# Design review of a minibinder against a Caudoviricetes coil containing protein

The target is a coil containing protein from unclassified Caudoviricetes, possibly a single domain of it.

Target sequence: MKQFIEWLKWSVYRIQVAKEMHIRFSGTWSFYECWSYAICFQCSYESMVQAGDKPIAVDDVEEEISCWND

Starting binder sequence: SMTKEEKEIAEAKKIIASSIKSLKELAKDPTDAGAIRATAAKAIGQAYKYRDAGLDDLIEELIDVLEVLKENVEDKPAKRFVKRLIAILKA

Predicted complex (target, then binder):
């Protein structure tokens, strides 16, 4: 039961990441491509939640995109 | 016969191995950033989910092809994505 709830919470966050990326890149990327990209957030999401933090999808996407030009 | 968990791990191995084959083909001319991202995402989803299931040889092979893609792909989001995935697999 707890593992299923955590999977649902991750799934909601992943969709939120994908939604934010799609808002930014809708002319270039499909939602599926955004959802695919969002998988790379899973490890950091789990670490933040385990540490008692609440991951914020919009902030996390902003940080990720800022690294593309570095 | 196999348990449900054993069937899931076997399927995960199959998906990872198929993805590695596809990524090796993409690495020959790494210009299709969307395909690289989608195929790598499919592989990592299985590899991360079943990371404790004795997939070390497959994970090493996946890292090797991702390293080649990291060095040769020009699209910045795809290069960054591949770099992130390598870091996850090595953690």
């Amino acid at each position: 039961m707890k593992q299923f709830i955590e999977w649902l919470k991750w799934s909601v966050y992943r969709i939120q990441v994908a939604k934010e990326m799609h808002i930014r890149f809708s002319g270039t990327w499909s939602f599926y491509e955004c959802w695919s990209y969002a998988i790379c957030f899973q490890c950091s999401y789990e670490s933040m939640v385990q540490a008692g933090d609440k991951p914020i999808a919009v902030d996390d996407v902003e940080e990720e995109i800022s690294c593309w030009n570095d | 016969s196999m348990t449900k968990e054993e069937k899931e791990i076997a399927e995960a191995k199959k998906i990872i191995a198929s993805s590695i084959k596809s990524l090796k083909e993409l690495a020959k001319d790494p210009t299709d950033a969307g395909a690289i991202r989608a195929t790598a995402a499919k592989a990592i989803g299985q590899a991360y989910k079943y990371r404790d299931a004795g997939l070390d040889d497959l994970i090493e092979e996946l890292i090797d092809v991702l390293e080649v893609l990291k060095e040769n792909v020009e699209d910045k989001p795809a290069k960054r994505f591949v770099k992130r995935l390598i870091a996850i697999l090595k953690a």

Every structure and binding outcome described here comes from computation rather than experiment.

Step 1. The binder's arginine 80, on helix 4, changes to histidine. The arginine forms a salt bridge with target Glu64 and lies against target Cys67 and Trp68. Under this change, predicted affinity moves sharply upward, and the variant becomes the parent sequence, on which further changes are made and judged. His80 hydrogen bonds to Glu64 and stays against Trp68, while binder Lys76 gains a hydrogen bond to target Asn69. A compact ring may suit this spot because it serves both the acid and the tryptophan with less flexibility to lose than arginine.

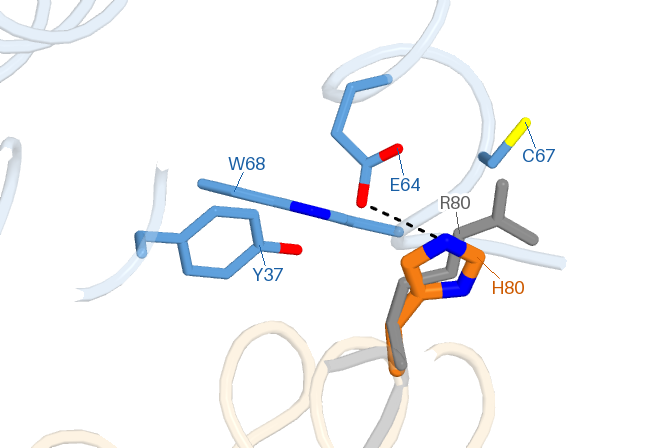
Arginine 80 to histidine beside target Tyr37, Glu64, Cys67 and Trp68, with the old side chain in gray, the new one in orange and target residues in blue. Here and below, any dashes link polar atoms that lie close in one sampled model; the text counts only contacts that most of the models share.

Step 2. Binder arginine 37, on helix 2, changes to isoleucine, and proline 77, on helix 4, to phenylalanine. The arginine touches target Trp29 and Tyr37 and forms a salt bridge with target Glu33, while the proline rests against target Trp29 and Trp68. The double variant's predicted binding is far weaker than that of the parent sequence, which stays. Ile37 meets Trp29 and Glu33, and Phe77 reaches target Met21, Phe25, Trp29, Glu33, Cys34, Tyr37 and Trp68. Although some contacts form nearby, binder His80 loses its hydrogen bond to target Glu64, and binder Leu85 and Ile88 leave target Cys40 and Cys43, respectively. The large ring may lever helix 4 out of position, but this step alone cannot separate the changes.

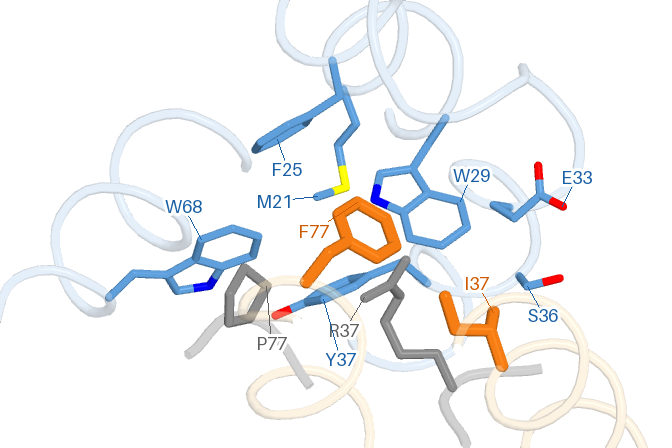
Arginine 37 to isoleucine and proline 77 to phenylalanine, with target Met21, Phe25, Trp29, Glu33, Tyr37 and Trp68.

Step 3. Binder arginine 37 changes to isoleucine alone, replacing the side chain that pairs with target Glu33 and touches target Trp29 and Tyr37. When this change is applied, binding should persist about unchanged, and the parent sequence is kept. Ile37 contacts target Trp29, Ser36 and Tyr37, and binder Ala38 settles against target Tyr32. Nonpolar contact plausibly makes up for the missing salt bridge. This also points to Phe77 as the main source of the loss in step 2.

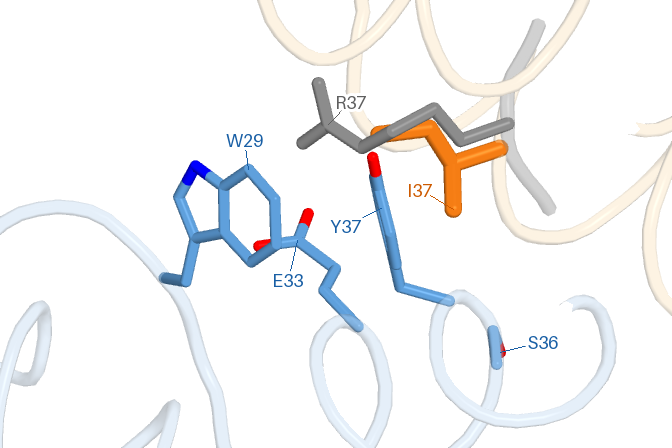
Arginine 37 to isoleucine, with target Trp29, Glu33, Ser36 and Tyr37.

Step 4. Binder phenylalanine 81, on helix 4, changes to asparagine. The phenyl ring lies across target Tyr37, Ile39 and Cys40. Under this change, computed affinity drops steeply, and the parent sequence stands. The variant cannot be placed reliably on the target, so its contacts are unknown. A short polar amide is probably a poor cover for this largely hydrophobic patch.

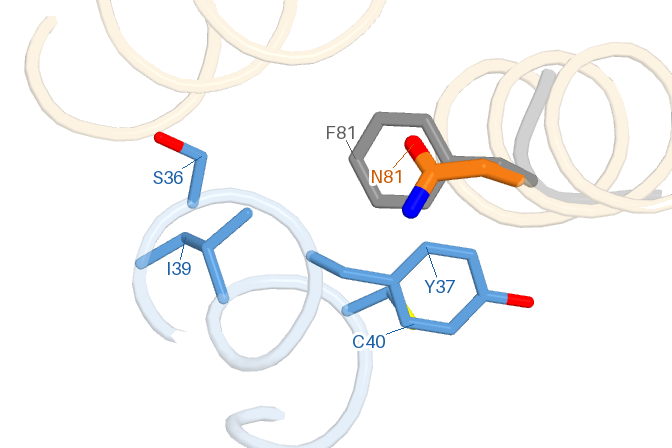
Phenylalanine 81 to asparagine, with target Ser36, Tyr37, Ile39 and Cys40.

Step 5. Binder arginine 37, the partner of target Trp29, Glu33 and Tyr37, changes to tryptophan. This variant's modelled binding is far weaker than that of the parent sequence, so arginine stays. Trp37 touches the same residues and hydrogen bonds to the backbone of Glu33, and these contacts do not explain the loss. Isoleucine gives up the salt bridge without penalty, so the bulk and rigidity of the indole are the likelier problem.

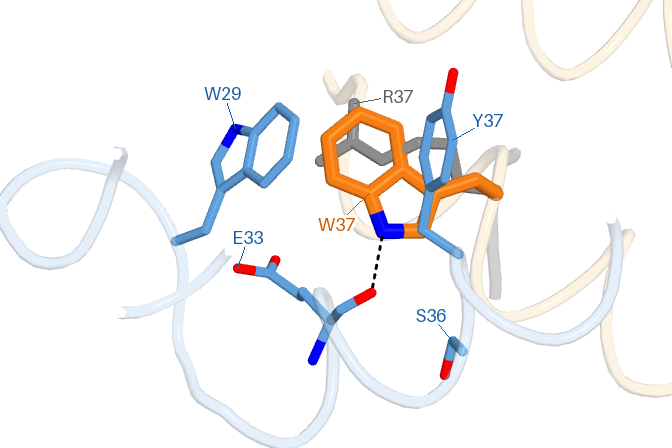
Arginine 37 to tryptophan, with target Trp29, Glu33, Ser36 and Tyr37.

Step 6. Binder phenylalanine 81, which covers target Tyr37, Ile39 and Cys40, changes to methionine. With this change applied, the hold on the target should weaken, and the parent sequence is retained. Met81 keeps Tyr37 and Cys40 but misses Ile39, and binder Lys76 loses its hydrogen bond to target Asn69. Methionine preserves the nonpolar character that asparagine lacks, but its flexible, unbranched chain may fill the site less firmly than the ring.

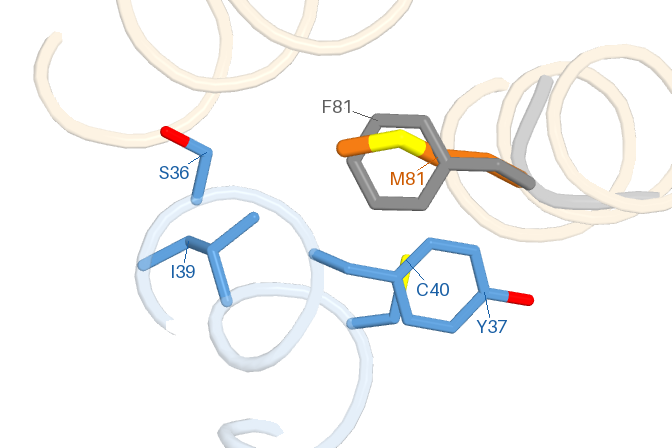
Phenylalanine 81 to methionine, with target Ser36, Tyr37, Ile39 and Cys40.

Step 7. Binder alanine 41, on helix 2, changes to methionine. The alanine's methyl group sits against target Ser36. Under this change, predicted affinity moves far downward, so alanine is kept. No dependable bound arrangement emerges for the variant. Helix 2 probably approaches the target so closely here that a long side chain has nowhere to go.

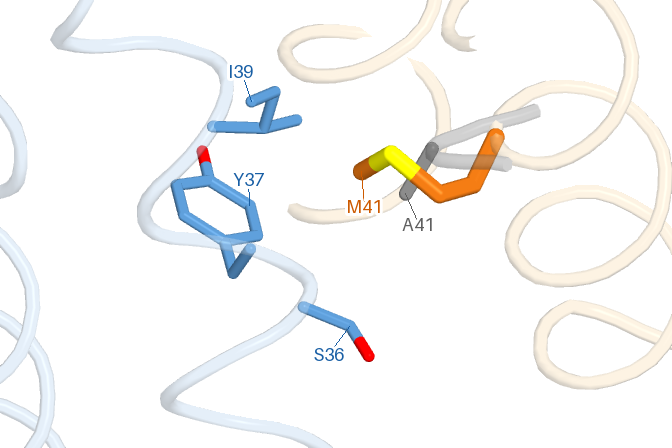
Alanine 41 to methionine, with target Ser36, Tyr37 and Ile39.

Step 8. Binder proline 77 changes to tryptophan, and phenylalanine 81 to leucine. The proline touches target Trp29 and Trp68, and the phenylalanine touches target Tyr37, Ile39 and Cys40. Binding of this pair is predicted to be much weaker than that of the parent sequence, and neither change is carried forward. The modelled complex is too uncertain to read contacts from. Crowding by a large ring at position 77 would agree with step 2, although this step does not isolate it.

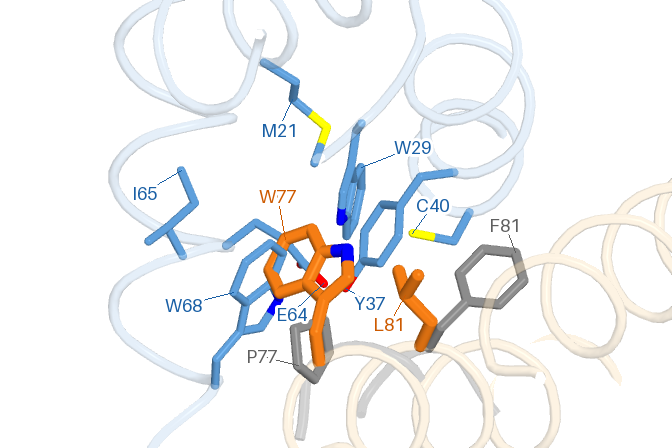
Proline 77 to tryptophan and phenylalanine 81 to leucine, laid onto the earlier design's pose, with target Met21, Trp29, Tyr37, Cys40, Glu64, Ile65 and Trp68.

Step 9. Binder alanine 38, on helix 2, changes to valine, and isoleucine 88, on helix 4, to glutamine. The alanine only grazes target Tyr32, and the isoleucine contacts target Cys40 and Cys43. When both changes are applied, binding should strengthen, and this variant becomes the parent sequence. Val38 now rests against Tyr32, while Gln88 keeps only the contact with Cys43. Valine's extra methyl groups may fill a gap beside the tyrosine, and glutamine may suit a partly exposed position, but the gain belongs to the pair.

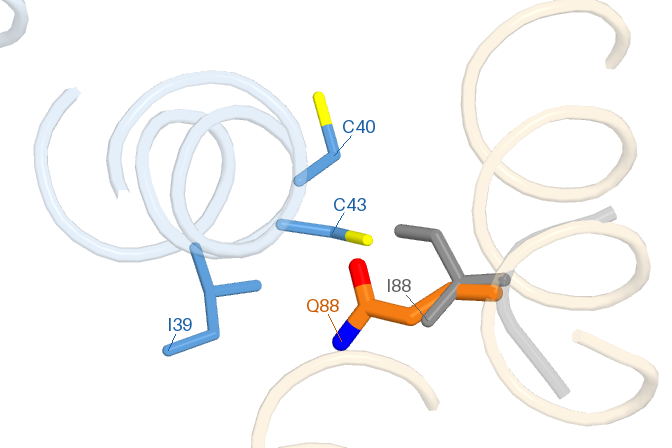
Isoleucine 88 to glutamine, with target Ile39, Cys40 and Cys43.

Step 10. Binder isoleucine 44, on helix 2 and in contact with target Ile39, changes to phenylalanine. Under this change, computed affinity moves upward, and the variant takes over as the parent sequence. Phe44 has the same partner, and binder Gln88 gains a hydrogen bond to the backbone of target Cys40. The broader ring may cover Ile39 more fully, or shift the binder enough for the glutamine to engage.

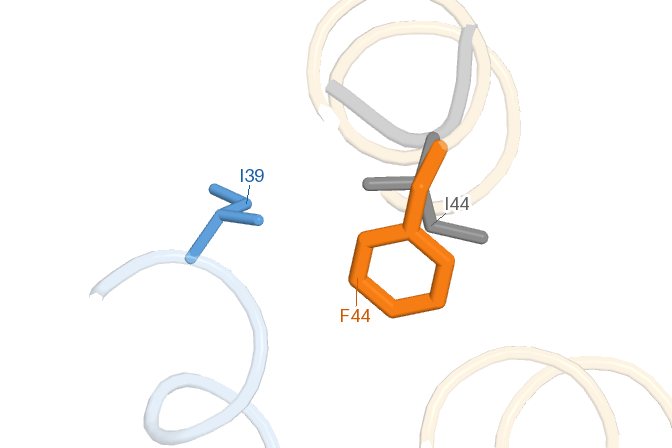
Isoleucine 44 to phenylalanine, with target Ile39.

Step 11. Binder glycine 45, on helix 2 and in marginal contact with target Ile39, changes to tyrosine. The tyrosine variant's expected binding is far weaker than that of the parent sequence, so glycine stays. Tyr45 still only brushes Ile39. Binder Gln88 gains a hydrogen bond to the backbone of target Cys43, but binder Tyr48 loses its contact with that residue. The added bulk seems to disturb its neighbors without finding a useful surface of its own.

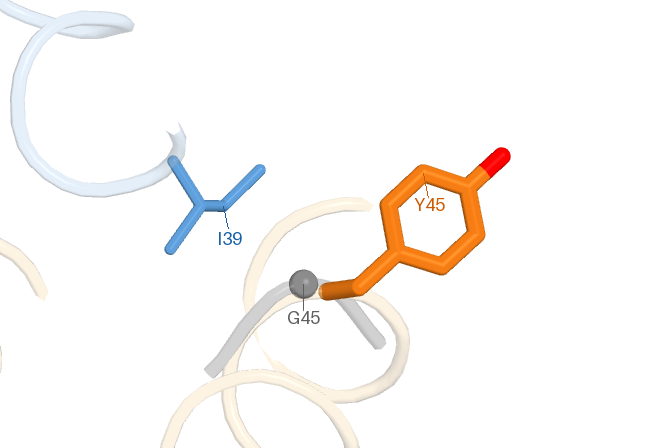
Glycine 45 to tyrosine, with target Ile39.

Step 12. Binder phenylalanine 44 changes to tyrosine, and lysine 76, on helix 4, to methionine. The phenylalanine lies against target Ile39, and in this parent sequence the lysine only skims target Trp68 and Asn69. With both applied, binding should remain about the same, and neither is adopted. Tyr44 keeps the Ile39 contact, and Met76 makes only glancing contact with Trp68. Unless opposing effects cancel, either ring serves at position 44 and position 76 contributes little.

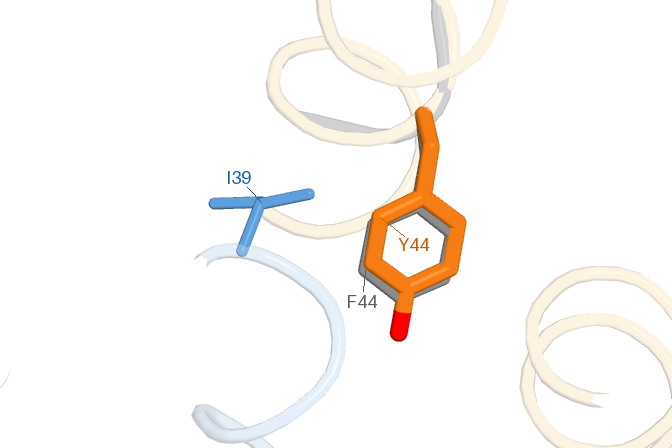
Phenylalanine 44 to tyrosine, with target Ile39.

Step 13. Binder proline 77 and phenylalanine 81 both change to isoleucine. The proline meets target Trp29 and Trp68, and the phenylalanine meets target Tyr37, Ile39 and Cys40. Under these changes, predicted affinity falls a long way, and the parent sequence stands. The variant has no trustworthy placement on the target. Isoleucine branches next to the backbone and may fit poorly at either site, but the two effects cannot be separated.

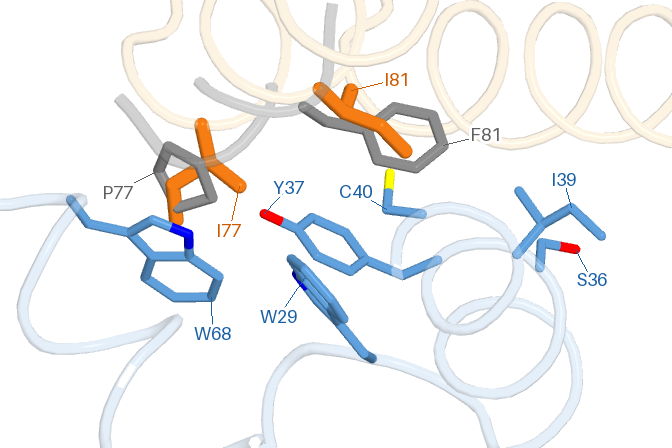
Proline 77 to isoleucine and phenylalanine 81 to isoleucine, with target Trp29, Ser36, Tyr37, Ile39, Cys40 and Trp68.

Step 14. Binder arginine 37, which pairs with target Glu33 and lies along target Trp29 and Tyr37, changes to glutamate. This variant's computed binding is weaker than that of the parent sequence, which is kept. Glu37 makes only faint contact with target Trp29, Ser36 and Tyr37. It probably suffers repulsion from Glu33 while offering little of the nonpolar surface that lets isoleucine substitute.

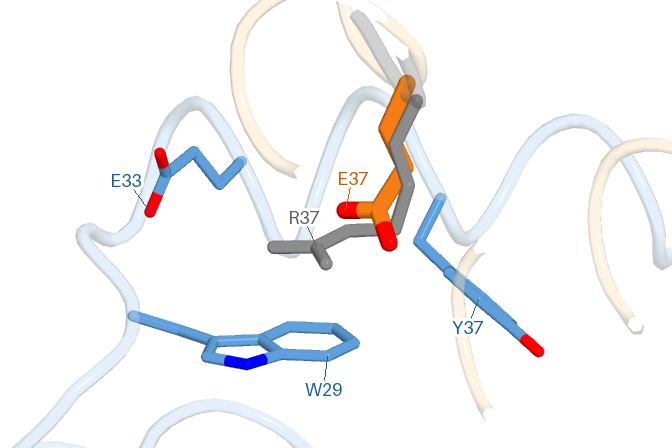
Arginine 37 to glutamate, with target Trp29, Glu33 and Tyr37.

Step 15. Binder phenylalanine 81, set against target Tyr37, Ile39 and Cys40, changes to leucine alone. When this change is applied, binding should hold roughly steady, and the parent sequence keeps phenylalanine. Leu81 touches Tyr37 and Cys40, and binder Lys76 now contacts and hydrogen bonds to target Asn69. Leucine and methionine both miss Ile39, so that contact alone is unlikely to explain step 6, and side chain shape or the Lys76 bond may matter more. The result also implicates Trp77 in step 8, although the parent sequence differs.

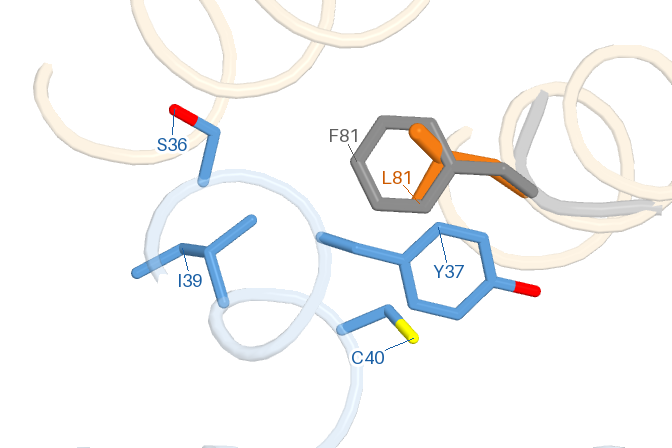
Phenylalanine 81 to leucine, with target Ser36, Tyr37, Ile39 and Cys40.

Step 16. Binder valine 38 changes to serine, and proline 77 to valine. Val38 rests against target Tyr32, and Pro77 against target Trp29 and Trp68. Under these changes, modelled affinity moves downward, and the parent sequence stays. Ser38 only grazes target Tyr32 and Ser36, while Val77 keeps both tryptophans and adds target Tyr37. The cost may come from looser contact with Tyr32, from losing proline's rigid shape, or from both.

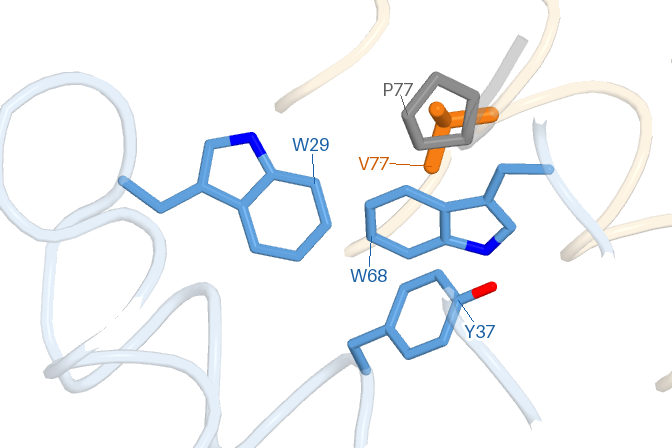
Proline 77 to valine, with target Trp29, Tyr37 and Trp68.

The best design overall is the one from step 10, carrying arginine 80 to histidine, alanine 38 to valine, isoleucine 88 to glutamine and isoleucine 44 to phenylalanine. It is predicted to bind far better than the starting binder, and its interface is modelled with confidence.

Final binder sequence: SMTKEEKEIAEAKKIIASSIKSLKELAKDPTDAGAIRVTAAKAFGQAYKYRDAGLDDLIEELIDVLEVLKENVEDKPAKHFVKRLIAQLKA

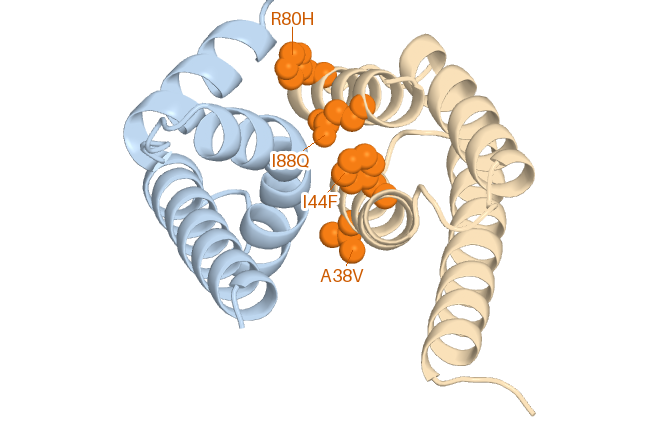
The whole final complex, with the target in pale blue, the binder in pale orange and the side chains that differ from the start as orange spheres.

The predictions favor a binder whose helices 2 and 4 cover the target's nonpolar surface with closely fitted side chains, supported by polar bonds. On binder helix 4, they favor compact Pro77 against target Trp29 and Trp68, and phenylalanine or leucine at position 81 over target Tyr37 and Cys40. Binder His80, which engages target Glu64 and Trp68, gives the largest predicted gain. Binder Arg84 bonds to target Glu64 and the Cys40 backbone, and binder Leu85 touches Cys40, though neither is varied here.

On binder helix 2, the predictions favor arginine or isoleucine at position 37, small residues at 41 and 45, and an aromatic ring at 44 over target Ile39. Binder Val38, against target Tyr32, is favored jointly with Gln88 on helix 4, which meets target Cys40 and Cys43. Binder Tyr48, also unvaried, lies against target Gln42 and Cys43 and hydrogen bonds to target Glu46.

The binder changes to avoid are tryptophan or glutamate at 37, methionine at 41, tyrosine at 45, and asparagine or methionine at 81. Every variant that replaces Pro77 also has weaker predicted binding, always alongside a second change, and the evidence is strongest against large rings there. A bigger side chain that touches more of the target is not favored when it displaces the contacts around it.